The surface this binder covers, on an AcrR family transcriptional regulator from Actinomycetes, is a largely nonpolar patch formed by two helical stretches, the loop between them and the end of the chain, with glutamates along one edge. All structures and binding outcomes here come from computation rather than experiment.

Target sequence: MARKAPRHAEAERNDQALLIAAKQVLKAEGARASVAAIAARAGVGMATVYRRYRTKEEFFQRLCVLALEQWIKAAEEGLRMDDPWGGLVHYVSAALDFGGGSLGSLAGTVPVSEEMAEAFTRSEGLWHSLVARAHEAGVLRADVTSVDIDLLIEQLGQASLVEHLARQGRTEHLDEARGARQRMIMIALDGLRPGHPSLPAPPPPTDLLSRRWSM

Starting binder, 72 residues: SEWDRLSPRKKRELRRRFAEIRRQFRELVRRFRERFGDDPGNPDSPLSRLLRSLRFFFGAQMKAAYDEVAAE

The predicted pose of the binder on its target:
Amino acid sequence: MARKAPRHAEAERNDQALLIAAKQVLKAEGARASVAAIAARAGVGMATVYRRYRTKEEFFQRLCVLALEQWIKAAEEGLRMDDPWGGLVHYVSAALDFGGGSLGSLAGTVPVSEEMAEAFTRSEGLWHSLVARAHEAGVLRADVTSVDIDLLIEQLGQASLVEHLARQGRTEHLDEARGARQRMIMIALDGLRPGHPSLPAPPPPTDLLSRRWSM
Amino acid sequence: SEWDRLSPRKKRELRRRFAEIRRQFRELVRRFRERFGDDPGNPDSPLSRLLRSLRFFFGAQMKAAYDEVAAE
Repeated sequence: MARKAPRHAEAERNDQALLIAAKQVLKAEGARASVAAIAARAGVGMATVYRRYRTKEEFFQRLCVLALEQWIKAAEEGLRMDDPWGGLVHYVSAALDFGGGSLGSLAGTVPVSEEMAEAFTRSEGLWHSLVARAHEAGVLRADVTSVDIDLLIEQLGQASLVEHLARQGRTEHLDEARGARQRMIMIALDGLRPGHPSLPAPPPPTDLLSRRWSM
Repeated sequence: SEWDRLSPRKKRELRRRFAEIRRQFRELVRRFRERFGDDPGNPDSPLSRLLRSLRFFFGAQMKAAYDEVAAE
């Protein structure tokens, strides 16, 4: 007789599968991503999804919180590492799994809940702590700000060869694509090390991405 | 600029969507102020941090509206 996993453990596995699928669908489709497309990619039936999430709004709000919780966990893990550079890289690598505008696309699709705002605030605080620790340790170049790295994460996440091959079922080359992506990320991150000529232009203002949008 | 190249119809639709987003966020700010109080002298208060996080979400919603209308 097969032993049934605890109900909450099955729900957690479904949530993780949905989040992984959402990262892929959101990257490809942005705000047009559908619950059905995400559920199909995750191998989760629509009945299962609607038993847990009454609306598309609740579904995407929950996914946003889940993504932010993963970023929070990665930042906490990074801060626990004795190597400040290693901790920074750990976080950036995790953010790239959902980065490249995917969080922004998700955040743009639904009304903001207090839970989303609180999770984002906590994530930003931990992120700033990682950057501050790297600066204090002298392992991050002094003329780089958290905004510069945020922009880098966004740009590096735009065109994932790994996601394209996986979506097309071309698994034979996935290890090569993952290696190439890792090399690209490490090349970009090496530029954040100290010892380089000064960057052109002043650091970006903290409101660069929201300047046209005033509340 | 990209904005200037939009048709008058698209500009009207974007202004309508932007106005709605601004109204929704003003209401959210009002609810946060009611729940957490107002402490304008403390940038690290729970309210101040939450209001800064709203800038991210506001920008994301404005961008999503722009991208959707501009692509039509």

The binder's second helix lays F56 and F57 against target A107 and F120, while its first helix reaches target V112, E114 and A117. Both touch the target's tail, W213 to M215. Each trial makes substitutions in the template, meaning the best binder so far.

Is L50K/S53Y/F58I likely to make the binder stickier toward the target?

Result: No, it is predicted to be far less sticky. In the template, L50 rests on target A117 and E118, S53 hydrogen-bonds to target T121, and F58 lies against the tail. The variant has no reliable placement. Tyrosine may crowd the serine's site, though its effect cannot be separated from the others.

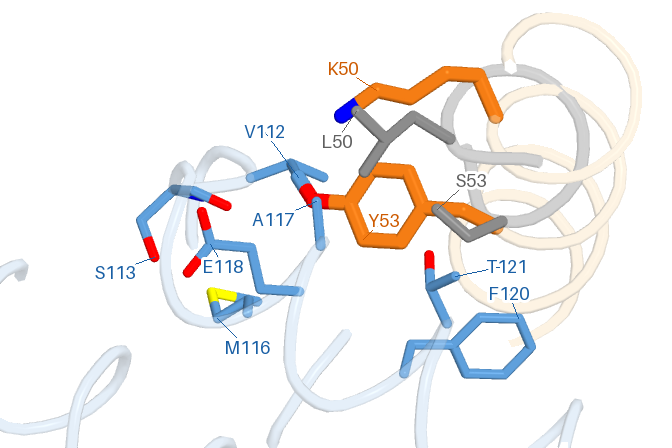
S53Y and L50K, with old side chains gray and new ones orange, beside target A117, E118, F120 and T121 in blue. Here and below, any dashes link polar atoms that lie close in one sampled model; the text goes by what most predictions agree on, which may be fewer bonds.

Is the W3Q/S53W/F57I variant worth synthesizing if my goal is tighter binding?

Result: No, it is expected to bind far worse. Binder W3, in a loop, has no stable contact, but F57 nestles among target A107, V112, M116, A117 and F120. No dependable complex emerges, plausibly because isoleucine underfills that hollow while tryptophan overfills the space at binder position 53.

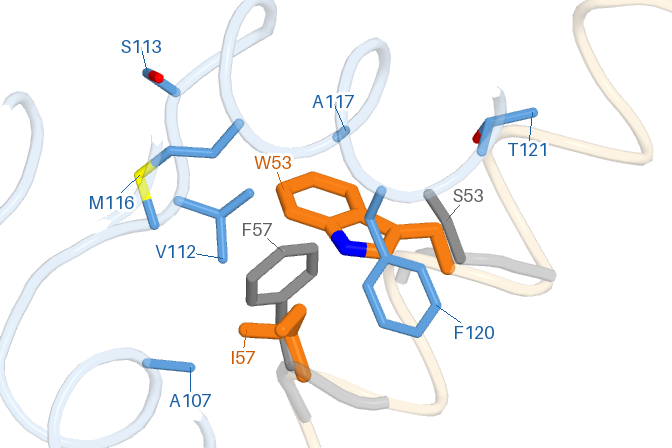
S53W and F57I, overlaid on the template's pose, near target V112, M116, F120 and T121.

Describe the change in predicted affinity resulting from L50E/F57N/A60S.

Result: Predicted affinity falls sharply, and the binder's position becomes uncertain. L50E would put a negative charge beside target E118, and F57N a polar amide in a nonpolar hollow. A60S adds a hydroxyl where alanine meets target G104 and A107. Any of these could contribute.

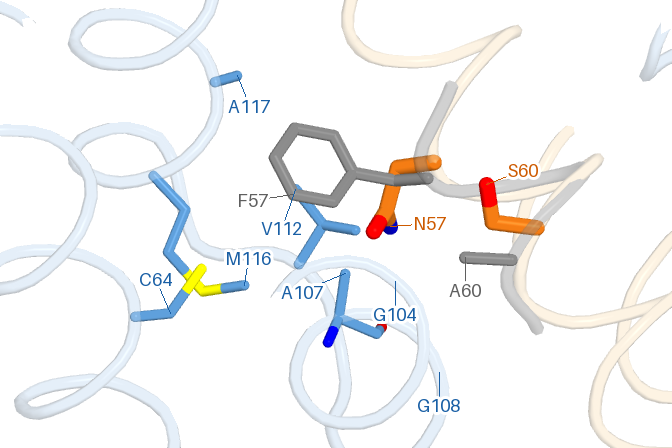
F57N and A60S, overlaid on the template's pose, near target G104, A107, V112 and M116.

Characterise the binding outcome of R49S/S53T/F56V.

Result: Greatly impaired binding is predicted. Binder T53 keeps the hydrogen bond to target T121, but S49 only grazes that residue. Binder V56 loses the ring's contacts with target L103, A107 and F120. The first helix gains contacts with target E114 and E118, which apparently cannot offset the lost packing.

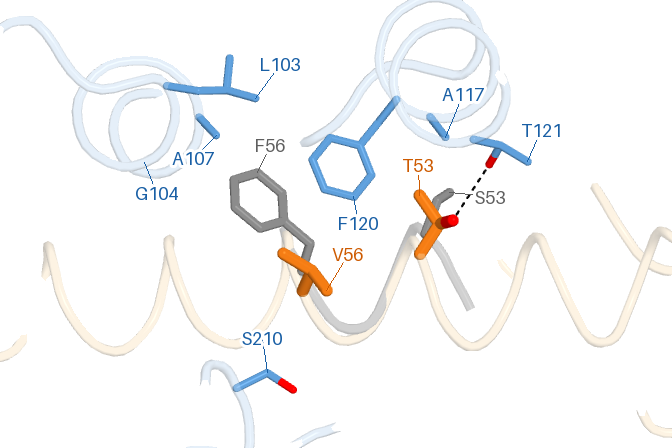
S53T and F56V with target L103, A107, F120, T121 and S210.

True or false: the F18D/F56Y/F57E variant is predicted to bind the target less tightly than the template does.

Result: True, far less tightly, and it finds no convincing fit. Acids replace the binder rings that cover target W213 (F18) and the hollow beside target M116 (F57). Burying charge is costly, a likely explanation that leaves the role of F56Y unknown.

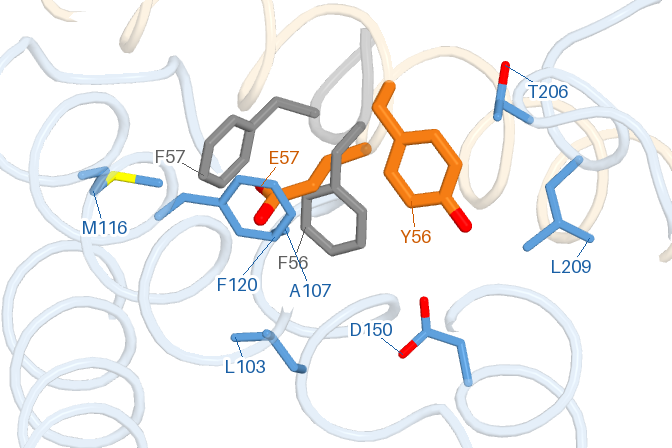
F57E and F56Y, overlaid on the template's pose, near target L103, A107, M116 and F120.

How should the R22Y/L50Y/S53Y variant be ranked against the template in binding the target?

Result: Far below it in predicted binding. Binder R22 only brushes target S214, whereas L50 and S53 sit directly on the target helix carrying A117 and T121. Two bulky rings there may hold the helices apart, although the variant's placement is too uncertain to show this.

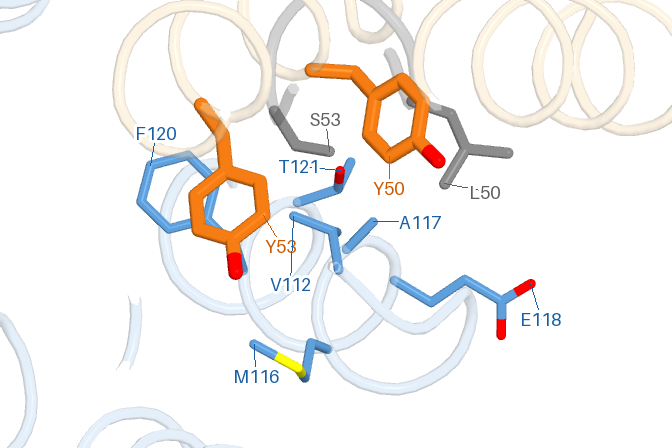
S53Y and L50Y with target A117, E118, F120 and T121.

Is F36G/F57N/A60S likely to make the binder stickier toward the target?

Result: No, it is modelled as much less sticky, with no settled orientation. Binder F36 hardly reaches target E118, but glycine could loosen the first helix. F57N and A60S again bring polar groups to the nonpolar surface around target A107, where they may shed water without finding partners.

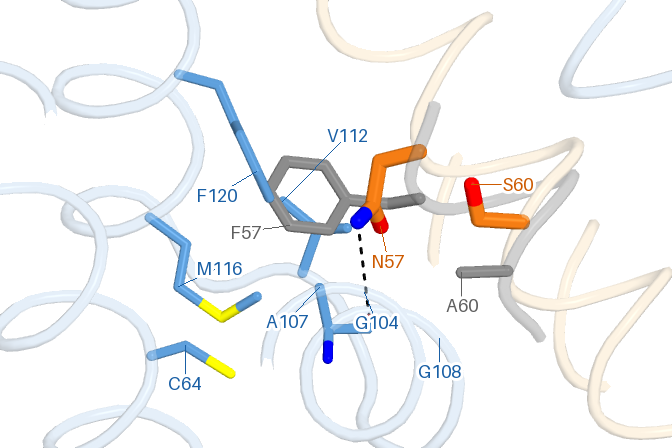
F57N and A60S with target G104, A107, V112 and F120.

Is the F32Q/F57I/F58L variant worth synthesizing for tighter binding?

Result: No, its predicted binding is far worse. The binder gives up rings on target E114 and A117 (F32), in the hollow (F57) and on the tail (F58), and no trustworthy arrangement remains. Isoleucine and leucine are still hydrophobic, so shape may matter as well as greasiness.

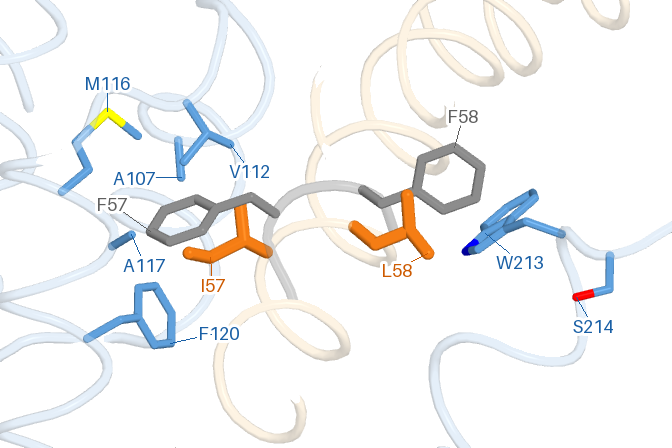
F57I and F58L with target V112, M116, F120 and W213.

Describe the change in predicted affinity resulting from F56V/F58T/G59M.

Result: Predicted affinity drops steeply, leaving no well-defined complex. Valine and threonine are shorter than the rings that reach target L103 and the tail, and their branching near the backbone suits helices poorly. G59M adds bulk near target W213. Lost packing and a weaker helix are both possible causes.

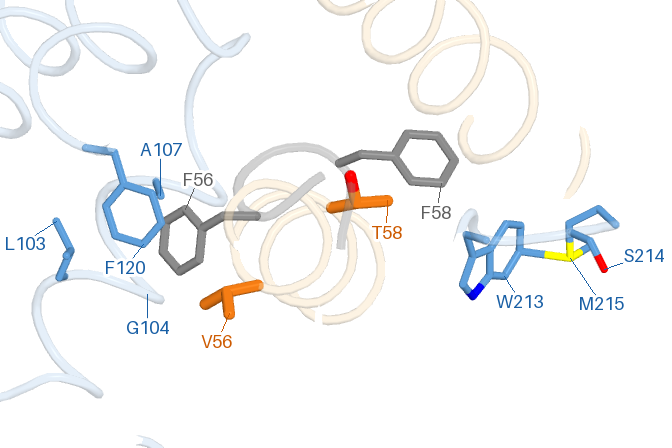
F56V and F58T with target L103, F120, W213 and M215.

Characterise the binding outcome of R49E/R55F/F57N.

Result: Computed binding is severely impaired, and the binder cannot be placed with assurance. In the template, R49 leans on target T121 and R55 skims target D207, S210 and M215. Removing two positive charges near an acidic surface may compound the loss of the F57 ring.

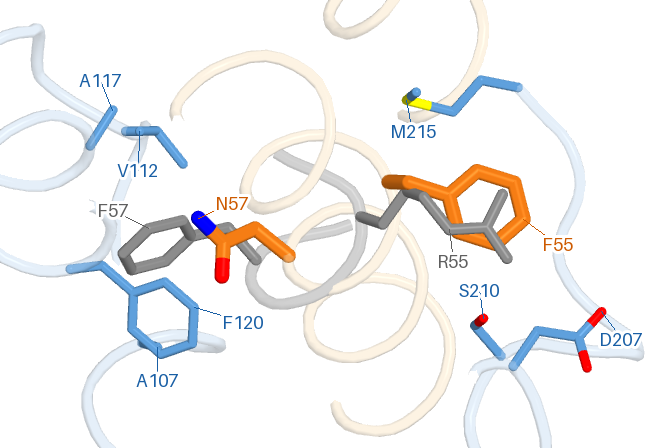
F57N and R55F, overlaid on the template's pose, near target V112, F120, D207 and S210.

True or false: the R35H/F56M/A64E variant is predicted to bind less tightly than the template does.

Result: True, by a wide margin, and without a clear docking position. Histidine is unlikely to preserve binder R35's salt bridge to target E114, methionine lacks the flat face F56 offers target F120, and glutamate may not fit where binder A64 meets target G108.

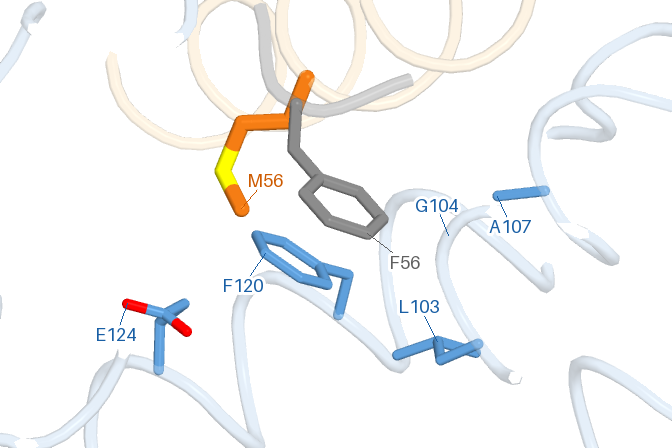
F56M, overlaid on the template's pose, near target L103, A107 and F120.

How should the F36Y/S53A/E68Q variant be ranked against the template in binding the target?

Result: Far above it in predicted binding, so it becomes the template. Binder A53 gives up the hydrogen bond to target T121 and sits against target A117 and F120. Alanine is small, nonpolar and helix-favoring, which plausibly suits this close approach. Binder Y36 still only grazes target E118, and Q68 has no stable contact, but the three substitutions are not tested separately.

Elsewhere, binder R52 gains a salt bridge to target E124, and binder R22 and R55 settle on target M215 and S210, respectively. Binder F25 leaves target V112, and F58 leaves target W213 and S214.

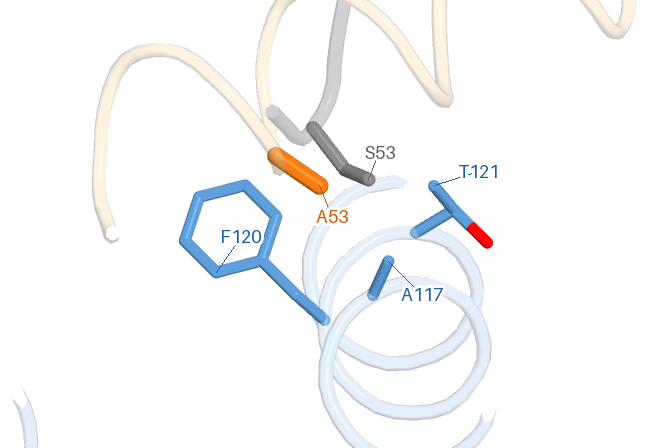
S53A with target A117, F120 and T121.

Is F18Y/R26P/Y36L likely to make the binder stickier toward the target?

Result: No, it is expected to be far less sticky. Binder F18 lies on target W213, while R26 and Y36 have only glancing contacts. No reliable complex is available to explain the loss, but proline cannot donate a backbone hydrogen bond and may disrupt the first helix.

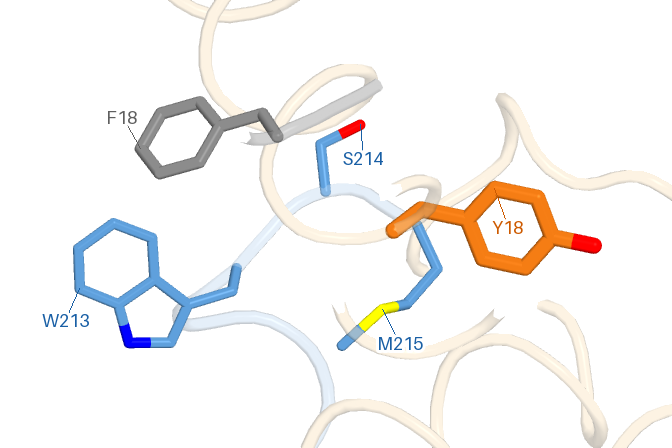
F18Y, overlaid on the template's pose, near target W213, S214 and M215.

Is the I21L/R35K/L50H variant worth synthesizing if my goal is tighter binding?

Result: Yes, likely worth it: predicted binding improves, and all three substitutions join the template. At binder position 35, the salt bridge moves from target E114 to E118. Binder H50 keeps leucine's contacts with target E118 and T121 but not A117, and binder L21 just reaches target M215.

Binder Y36 now hydrogen-bonds to target E118, F57 regains target A117, and Q61 adds a hydrogen bond to the backbone of target A107. A better polar match around target E118 may explain the gain, though no single substitution can claim it.

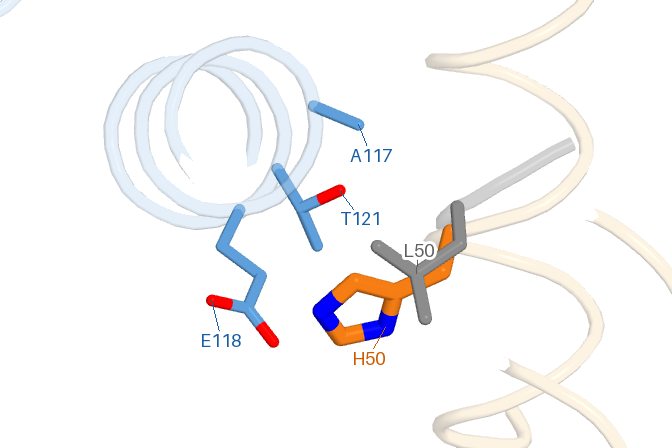
L50H with target A117, E118 and T121.

Describe the change in predicted affinity resulting from R49Q/F58L/Q61M.

Result: Predicted affinity holds roughly steady, and the template is kept. Binder Q49 loses arginine's hydrogen bond to the backbone of target T121, and L58 loses the ring's contacts with target V112 and M215. Binder M61 rests on target A107 but cannot make glutamine's backbone hydrogen bonds. The binder shifts, bringing its W3 onto target M215 and its R17 to target G104 and S105, which may compensate.

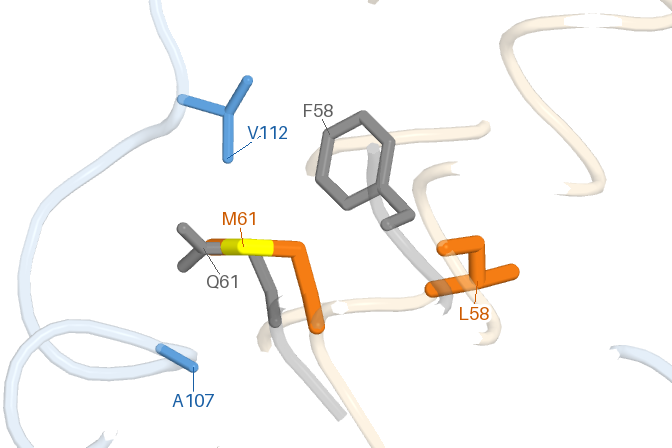
Q61M and F58L near target A107 and V112, with the template overlaid on the variant's pose.

Characterise the binding outcome of R31N/R49F/R55I.

Result: Predicted binding is heavily impaired, with no credible placement. In the template, R31 forms a salt bridge with target E114, R49 hydrogen-bonds to the backbone of target T121, and R55 brushes target S210. Losing three arginines together probably weakens the charge match with the acidic edge.

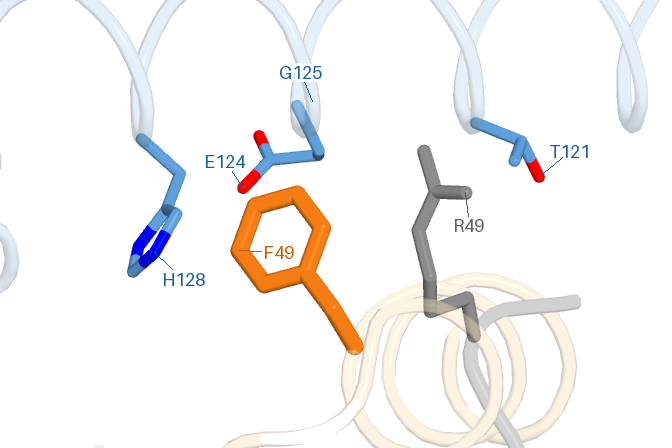
R49F with target T121, E124, G125 and H128.

True or false: the F32K/R49W/K63M variant is predicted to bind less tightly than the template does.

Result: True, much less tightly. Binder W49 spreads across target T121, E124, G125 and H128, and M63 stays on target W213. Binder K32 trades packing on target E114 and A117 for a salt bridge to E114, which binder K35 also engages. However, binder R31 loses its bridge, Y36 its hydrogen bond and F57 its contact with target A117. The new contacts seem to be worth less than those they displace.

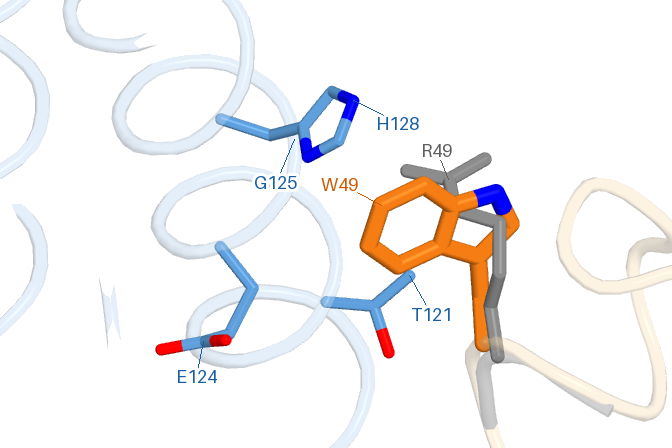
R49W with target T121, E124, G125 and H128.

How should the F25Y/F56L/F58L variant be ranked against the template in binding the target?

Result: Far below it in predicted binding. Binder Y25 and L58 both lose hold of target M215, while L56 keeps target F120 but exchanges target L103 for L209 and S210. The binder moves, its Q24 reaching target P111 and V112 as its A53 leaves target A117. The three phenylalanines together may help keep it seated.

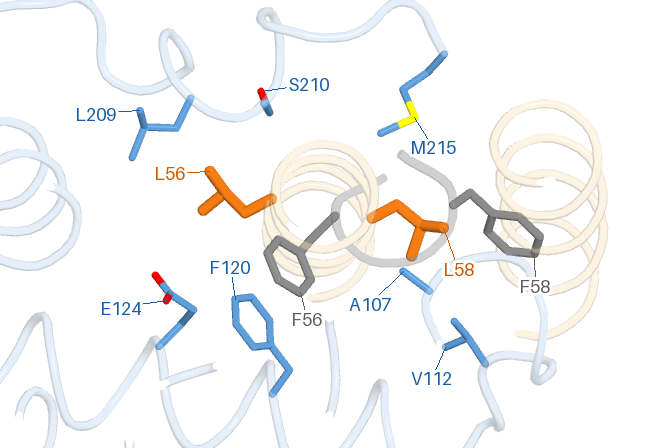
F56L and F58L with target V112, F120, L209, S210 and M215.

The best design overall carries I21L/R35K/F36Y/L50H/S53A/E68Q. It is predicted to bind far better than the start, with a confidently modelled interface.

Final sequence: SEWDRLSPRKKRELRRRFAELRRQFRELVRRFREKYGDDPGNPDSPLSRHLRALRFFFGAQMKAAYDQVAAE

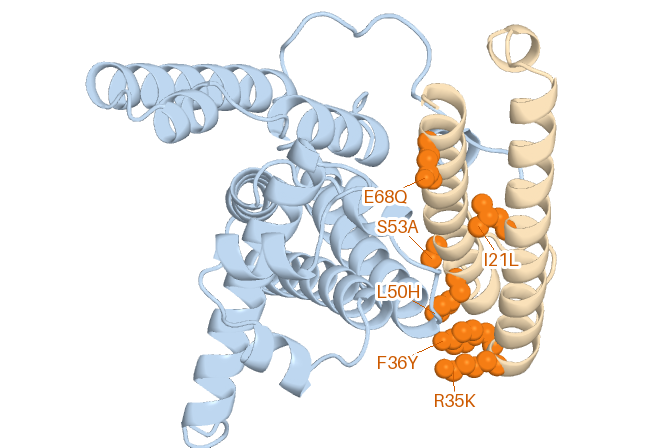
The whole final complex, with the target pale blue, the binder pale orange and side chains that differ from the start as orange spheres.

What does this target want from a binder?

The predictions favor a nonpolar core on the binder's second helix: F57 in the hollow lined by target C64, A107, V112, M116, A117 and F120, and F56 on target L103 and F120. Every variant replacing either ring fares far worse, though always alongside other substitutions. Small side chains appear to suit the close approaches, with alanine at binder positions 53, 60 and 64.

At the acidic edge, the favored design keeps F32 and supplies polar partners: R31 for target E114, and K35, Y36 and H50 for target E118. Binder F25, M62 and Y66 help cover the tail. Binder R49, F58 and Q61 look more negotiable, since one joint replacement leaves predicted affinity about level, albeit in a shifted pose.

The predictions argue against bulk at binder position 53, smaller or polar replacements for the core rings, proline within a helix, and stripping several positive charges at once.